# Reshaping an antibody interface against a CopG family protein

The target is a ribbon-helix-helix protein of the CopG family, from Chloroflexota.

Target sequence: MATIRIPGGPRGVLLAKLMTEHNRDSRWRQSGGGIEIEGPRLQLDRWMVEEAYWPGSSPNAVVVDRFMRHFVRADPKTVRLASPERIIVEEEPESEQPLLVRFPATLKARLATVAEALSMSQNELVVRAVEDLVSFAEEITRRPPIGE

Starting antibody Fv, with heavy (HC) and light (LC) chains each numbered sequentially: VH: DVQLQESGPSLVKPSQTLSLTCSVTGDSIANQKWSWIRKFPGNRLEYMGYVHDEEDIFYNPSLKSRISITRDTSKNQYYLDLNSVTTEDTATYYCANGFLDYWGQGTLVTVSA VL: DIVLTQSPATLSVTPGNSVSLSCRASQSVLIALHWYQQKSHESPRLLIKFASRLASGIPSRFSGSGSGTDFTLSINSVETEDFGMYFCQQDLSLPPTFGGGTKLEIK

All structures and binding effects described here are computed predictions, not laboratory measurements.

## The LC loops and the target helices

Round 1 makes the substitution LC p.Asp91Asn in CDR-L3. The variant scores far below the starting design, which remains the template, the best design so far and the basis for the next round. LC Asp91 lies against target Lys17, forming a salt bridge and a backbone hydrogen bond. Asparagine is similar in size but neutral, so the lost charge pairing is the likely cause, although the variant cannot be placed reliably on the target.

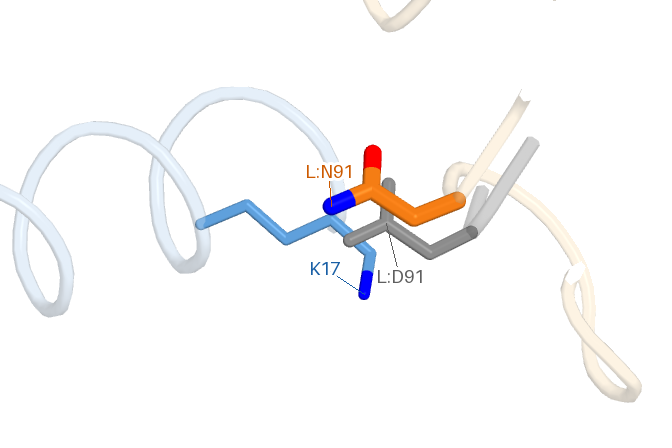
LC p.Asp91Asn, with the old side chain in gray, the new one in orange and target Lys17 in blue. In every panel, a dashed line is a polar contact in that particular model; only those that persist from model to model count as bonds in the text.

Round 2 tries LC p.Arg53Trp in CDR-L2, and the result is predicted to bind much more weakly. The template's arginine rests on target Trp47 and forms a salt bridge with target Glu51. No dependable binding geometry emerges for tryptophan, which cannot pair with the acid in the same way and may be too bulky here.

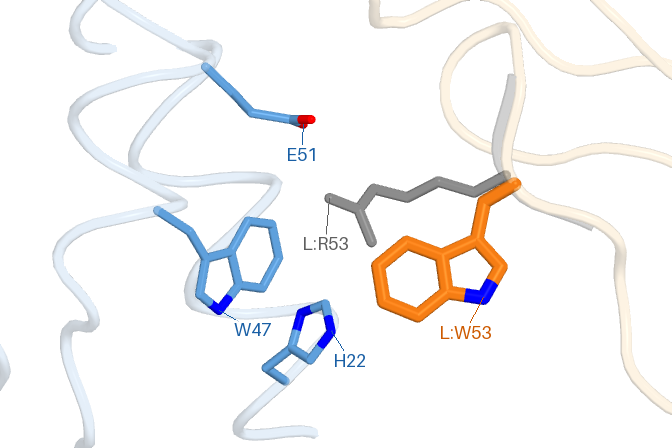
LC p.Arg53Trp, overlaid on the template's pose, with target His22, Trp47 and Glu51.

Round 3 combines HC p.Glu55Leu, HC p.Asp101Ser, LC p.Leu30Ala and LC p.Leu92Phe, giving a far poorer predicted binder. In the template, HC Glu55 has no stable partner, while HC Asp101 pairs with target Arg24. LC Leu30 and Leu92 together cover a largely nonpolar patch at target Pro10, Arg11, Val13 and Leu14. The set removes a paired charge and reshapes that cover, but the resulting complex is uncertain and no single substitution can be blamed.

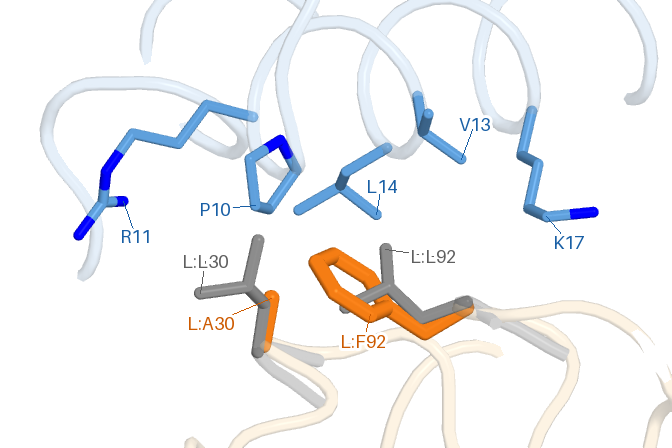
LC p.Leu92Phe and p.Leu30Ala, overlaid on the template's pose, with target Pro10, Arg11, Val13, Leu14 and Lys17.

## The HC loops around target Arg24 and Arg27

Round 4 introduces HC p.Asn31Lys in CDR-H1. It scores above the template and is carried forward. The asparagine makes no lasting contact, whereas the lysine just reaches target Arg24 and Asp25. Attraction to the aspartate may help, though so faint a contact explains little.

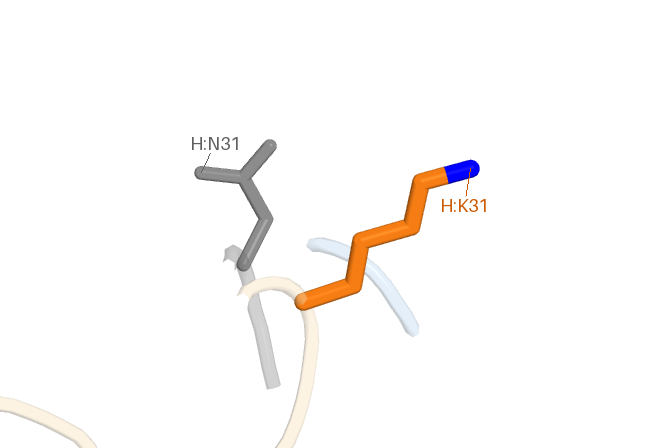
HC p.Asn31Lys, with no target residue near enough to be drawn.

In round 5, HC p.Asp53Gln in CDR-H2 is far inferior by the score. Glutamine still lies against target Arg27, but the aspartate's salt bridge to it is gone. Simple contact seems unable to replace a well-placed negative charge.

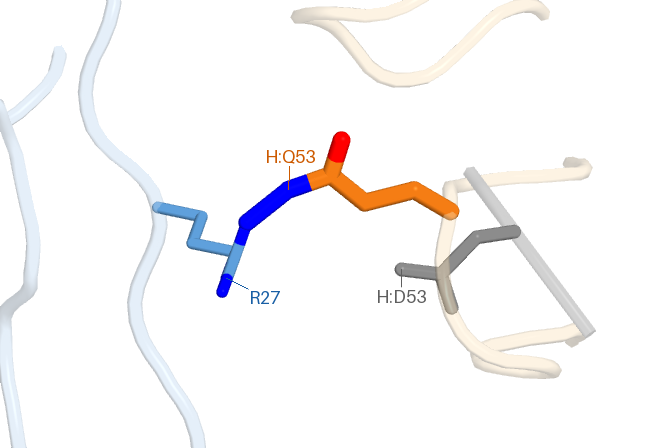
HC p.Asp53Gln beside target Arg27, with the template overlaid on the new pose.

Round 6 brings together HC p.Asp56Tyr, LC p.Leu30Tyr, LC p.Ile31Val and LC p.Arg53Asn. Predicted binding is much weaker, and the template stays. Beforehand, HC Asp56 grazes target Arg27, LC Leu30 covers the patch around target Leu14, LC Ile31 meets target Leu14 and Glu51, and LC Arg53 leans on target Trp47. Adding rings while shortening other side chains may spoil this fit, but the new contacts cannot be established.

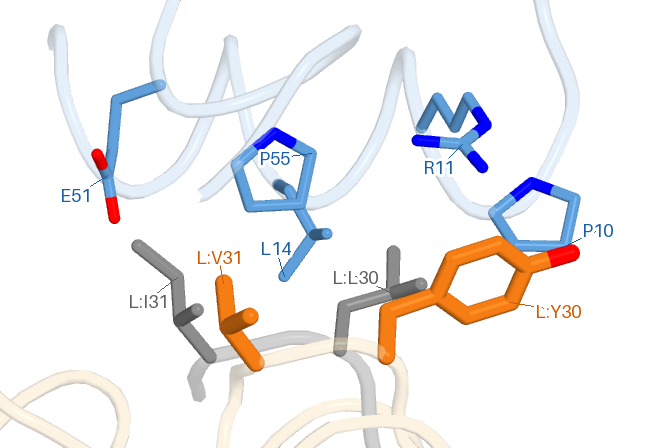
LC p.Leu30Tyr and p.Ile31Val with target Pro10, Arg11, Leu14, Glu51 and Pro55.

Round 7 tests HC p.Asp101Gln in CDR-H3, which scores far below the template. The aspartate forms a salt bridge with target Arg24, despite sitting near the like charge of target Glu21. Glutamine holds no consistent contact, and HC Phe99 also loses its contact with target Arg24. Leaving that arginine without a partner probably costs more than any relief of repulsion returns.

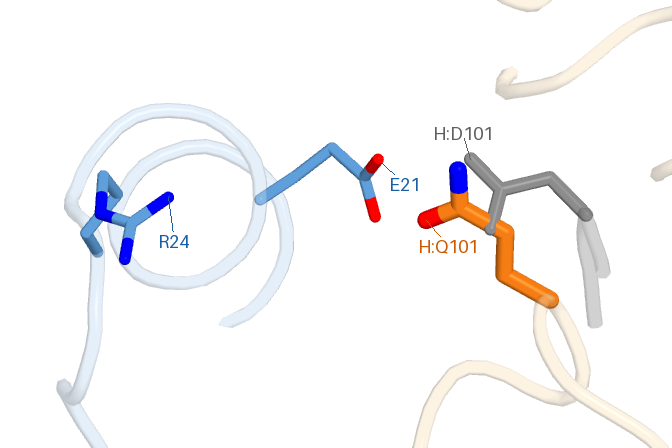
HC p.Asp101Gln with target Glu21 and Arg24.

With HC p.His52Trp in CDR-H2, the round 8 variant is predicted to bind more tightly and becomes the template. Histidine touches only target Arg27, while the larger indole extends to target Ser26 as well. Nearby, HC Asp56 gains a salt bridge to the same arginine. A broad aromatic face suits arginine's flat guanidinium group and may help hold it against the CDR-H2 acids.

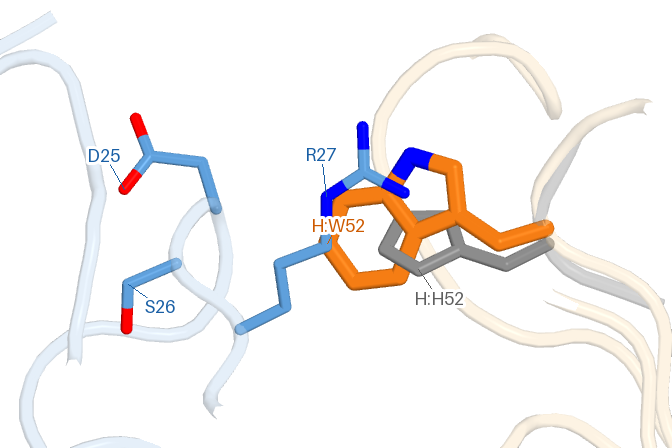
HC p.His52Trp with target Asp25, Ser26 and Arg27.

Round 9 applies HC p.Asp53Glu, p.Asp56Asn, p.Asp101Glu and p.Tyr102Leu, and yields a much poorer predicted binder. In the template, HC Asp53 and Asp56 pair with target Arg27, and HC Asp101 pairs with target Arg24, which HC Tyr102 brushes. The variant has no trustworthy docked position. Lengthening or neutralizing the acids plausibly disturbs their salt bridges, though the individual effects cannot be separated.

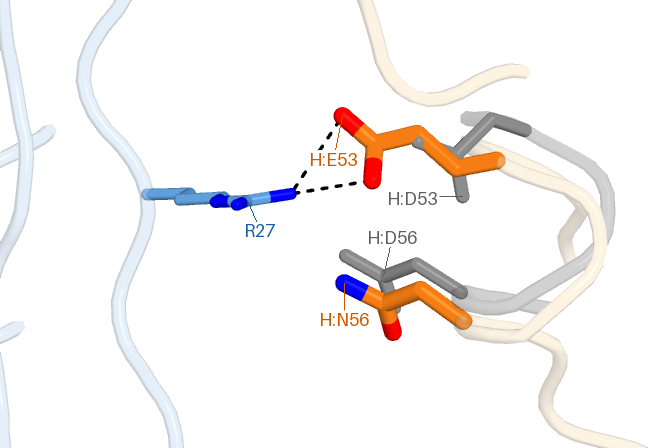
HC p.Asp53Glu and p.Asp56Asn with target Arg27.

## The interface center at target Lys17 and Glu21

Round 10 joins HC p.Asp56Ile, HC p.Phe99Arg, LC p.Leu30Gly and LC p.Ile31Tyr. The combination is far inferior by the score. It removes an acid from target Arg27 and puts a positive charge where HC Phe99 lies against target Thr20, Glu21 and the already positive Arg24. In CDR-L1, the aliphatic side chains on target Leu14 give way to glycine and a bulky ring. Any of these could hurt, and the modelled complex is too uncertain to say which.

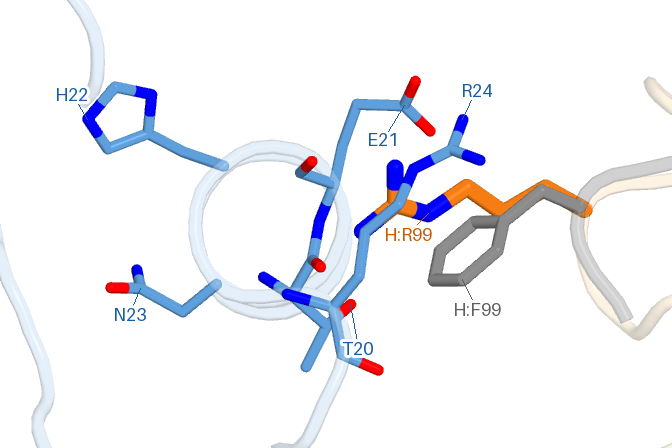
HC p.Phe99Arg, overlaid on the template's pose, with target Thr20 through Arg24.

Round 11 makes HC p.Lys33Gln, HC p.Asp101Phe, LC p.Phe50Trp and LC p.Pro96Lys. This is a better predicted binder, and all four substitutions enter the template. In CDR-L2, LC Trp50 keeps the phenylalanine's contacts with target Leu14, Lys17, Leu18 and Glu21, and adds a hydrogen bond to that glutamate. HC Phe101 also rests on target Glu21, replacing an acid that sat close to it. The salt bridge from position 101 to target Arg24 disappears, but HC Asp27 now supplies one, which may be why this loss is tolerated here and not in round 7.

Elsewhere, HC Lys31 settles against target Asp25, HC Phe99 trades target Arg24 for Lys17, and LC Lys49 is no longer near the like charge of target Arg24. HC position 33 stays out of steady contact. Less favorably, LC Leu92 loses target Leu14, and LC Lys96 brings a positive charge near target Lys17, where proline had no stable contact. The gain belongs to the set as a whole.

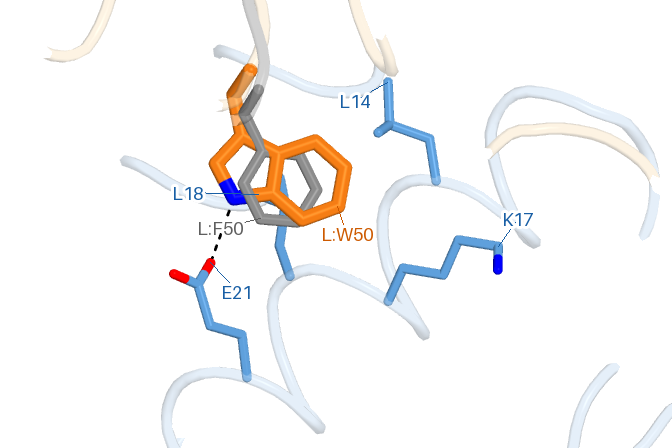
LC p.Phe50Trp with target Leu14, Lys17, Leu18 and Glu21.

## The flanking contacts, from target Pro10 to Arg27

Round 12 tests LC p.Leu30Tyr alone in CDR-L1, and it scores below the template. Tyrosine keeps the leucine's contacts with target Pro10 and Arg11 but loses target Leu14. A branched aliphatic side chain appears to fit this helical surface better than a long, flat ring.

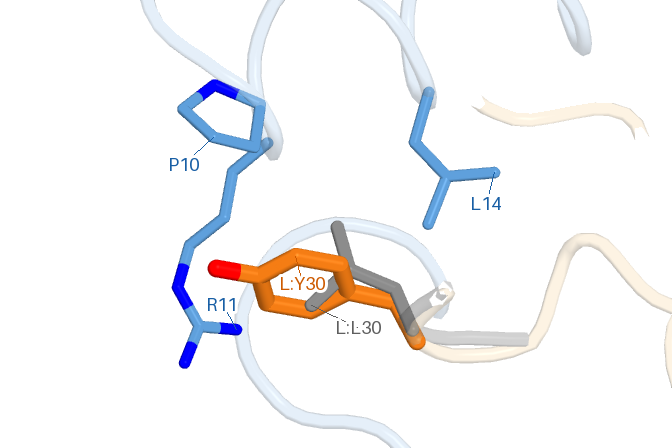
LC p.Leu30Tyr with target Pro10, Arg11 and Leu14.

In round 13, LC p.Arg53Lys scores about level with the template and is not adopted. Lysine preserves the salt bridge to target Glu51 while giving up the contact with target Trp47. Taken with round 2, this suggests that positive charge matters more here than packing.

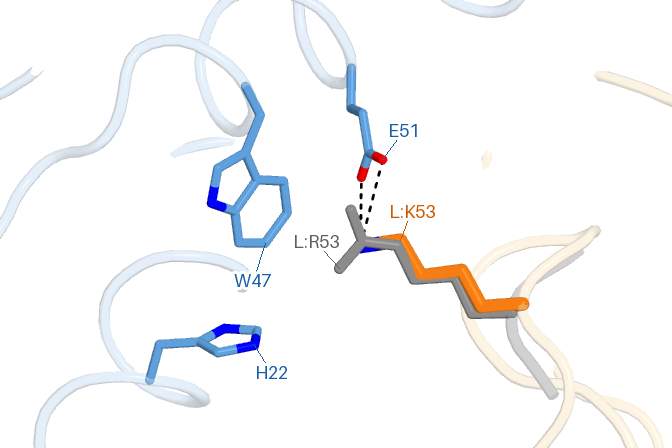
LC p.Arg53Lys with target His22, Trp47 and Glu51.

Round 14 combines HC p.Asp27Gln, HC p.Phe99Tyr, HC p.Phe101Tyr and LC p.Arg53Asn, and the variant is predicted to bind far more weakly. HC Tyr99 loses target Lys17 but forms hydrogen bonds to target Thr20 and to the backbone there and at Glu21. HC Tyr101 adds a hydrogen bond to target Glu21. Meanwhile, HC Gln27 and LC Asn53 fall out of contact, giving up the salt bridges to target Arg24 and Glu51 and the packing on target Trp47. These losses may outweigh the new hydrogen bonds, although the tyrosines could carry a cost of their own.

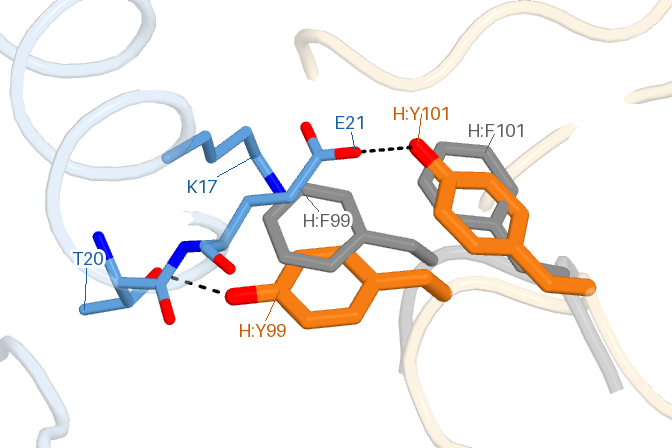
HC p.Phe99Tyr and p.Phe101Tyr with target Lys17, Thr20 and Glu21.

Round 15 isolates HC p.Asp53Glu, which is far inferior by the score. Both acids form a salt bridge with target Arg27, so the contacts do not explain the drop. The longer, more flexible glutamate may fit less well, which could also apply to the glutamine of round 5.

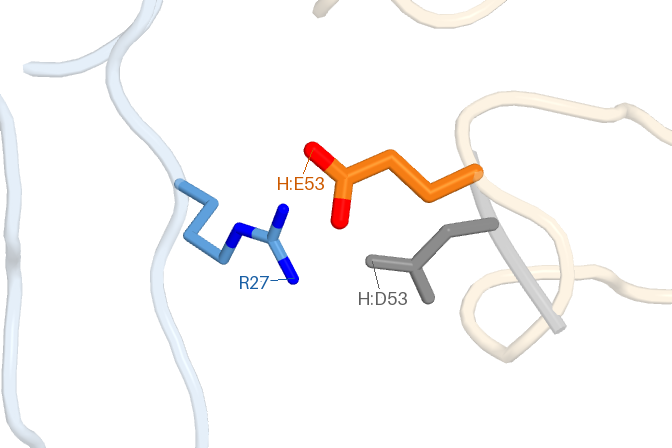
HC p.Asp53Glu with target Arg27.

## The whole interface

The best design is the template from round 11, which scores far above the start. It carries HC p.Asn31Lys, p.Lys33Gln, p.His52Trp and p.Asp101Phe, with LC p.Phe50Trp and p.Pro96Lys, and its interface is predicted with confidence.

Final sequence: VH: DVQLQESGPSLVKPSQTLSLTCSVTGDSIAKQQWSWIRKFPGNRLEYMGYVWDEEDIFYNPSLKSRISITRDTSKNQYYLDLNSVTTEDTATYYCANGFLFYWGQGTLVTVSA VL: DIVLTQSPATLSVTPGNSVSLSCRASQSVLIALHWYQQKSHESPRLLIKWASRLASGIPSRFSGSGSGTDFTLSINSVETEDFGMYFCQQDLSLPKTFGGGTKLEIK

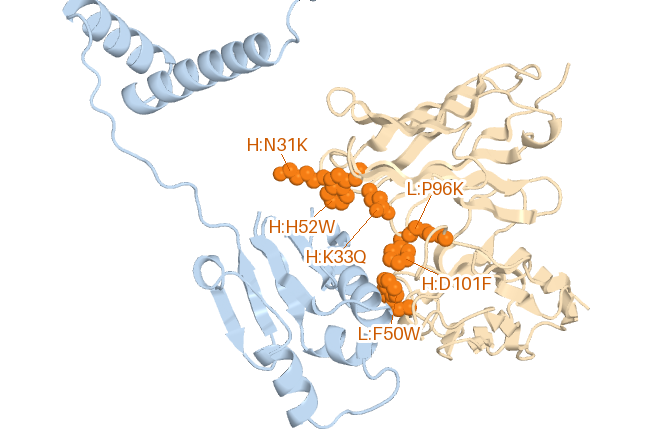
The final complex, with the target in pale blue, the antibody in pale orange and side chains that differ from the start as orange spheres.

The predictions favor a binder that meets the target's charges with opposite ones. That means HC Asp53 and Asp56 at target Arg27, LC Asp91 at target Lys17, and an acid at target Arg24, supplied from HC position 27 or 101. LC Lys49 pairs with target Glu21, and either arginine or lysine at LC position 53 serves target Glu51.

Among these pairs, the favored design places aromatic side chains: HC Trp52 on target Ser26 and Arg27, and HC Phe99, HC Phe101 and LC Trp50 around target Glu21, although the latter three are never tested singly. Aliphatic LC Leu30 and Ile31 cover target Leu14. The predictions argue against neutralizing a paired charge without providing another partner, lengthening HC Asp53, or placing a large ring at LC position 30 or 53.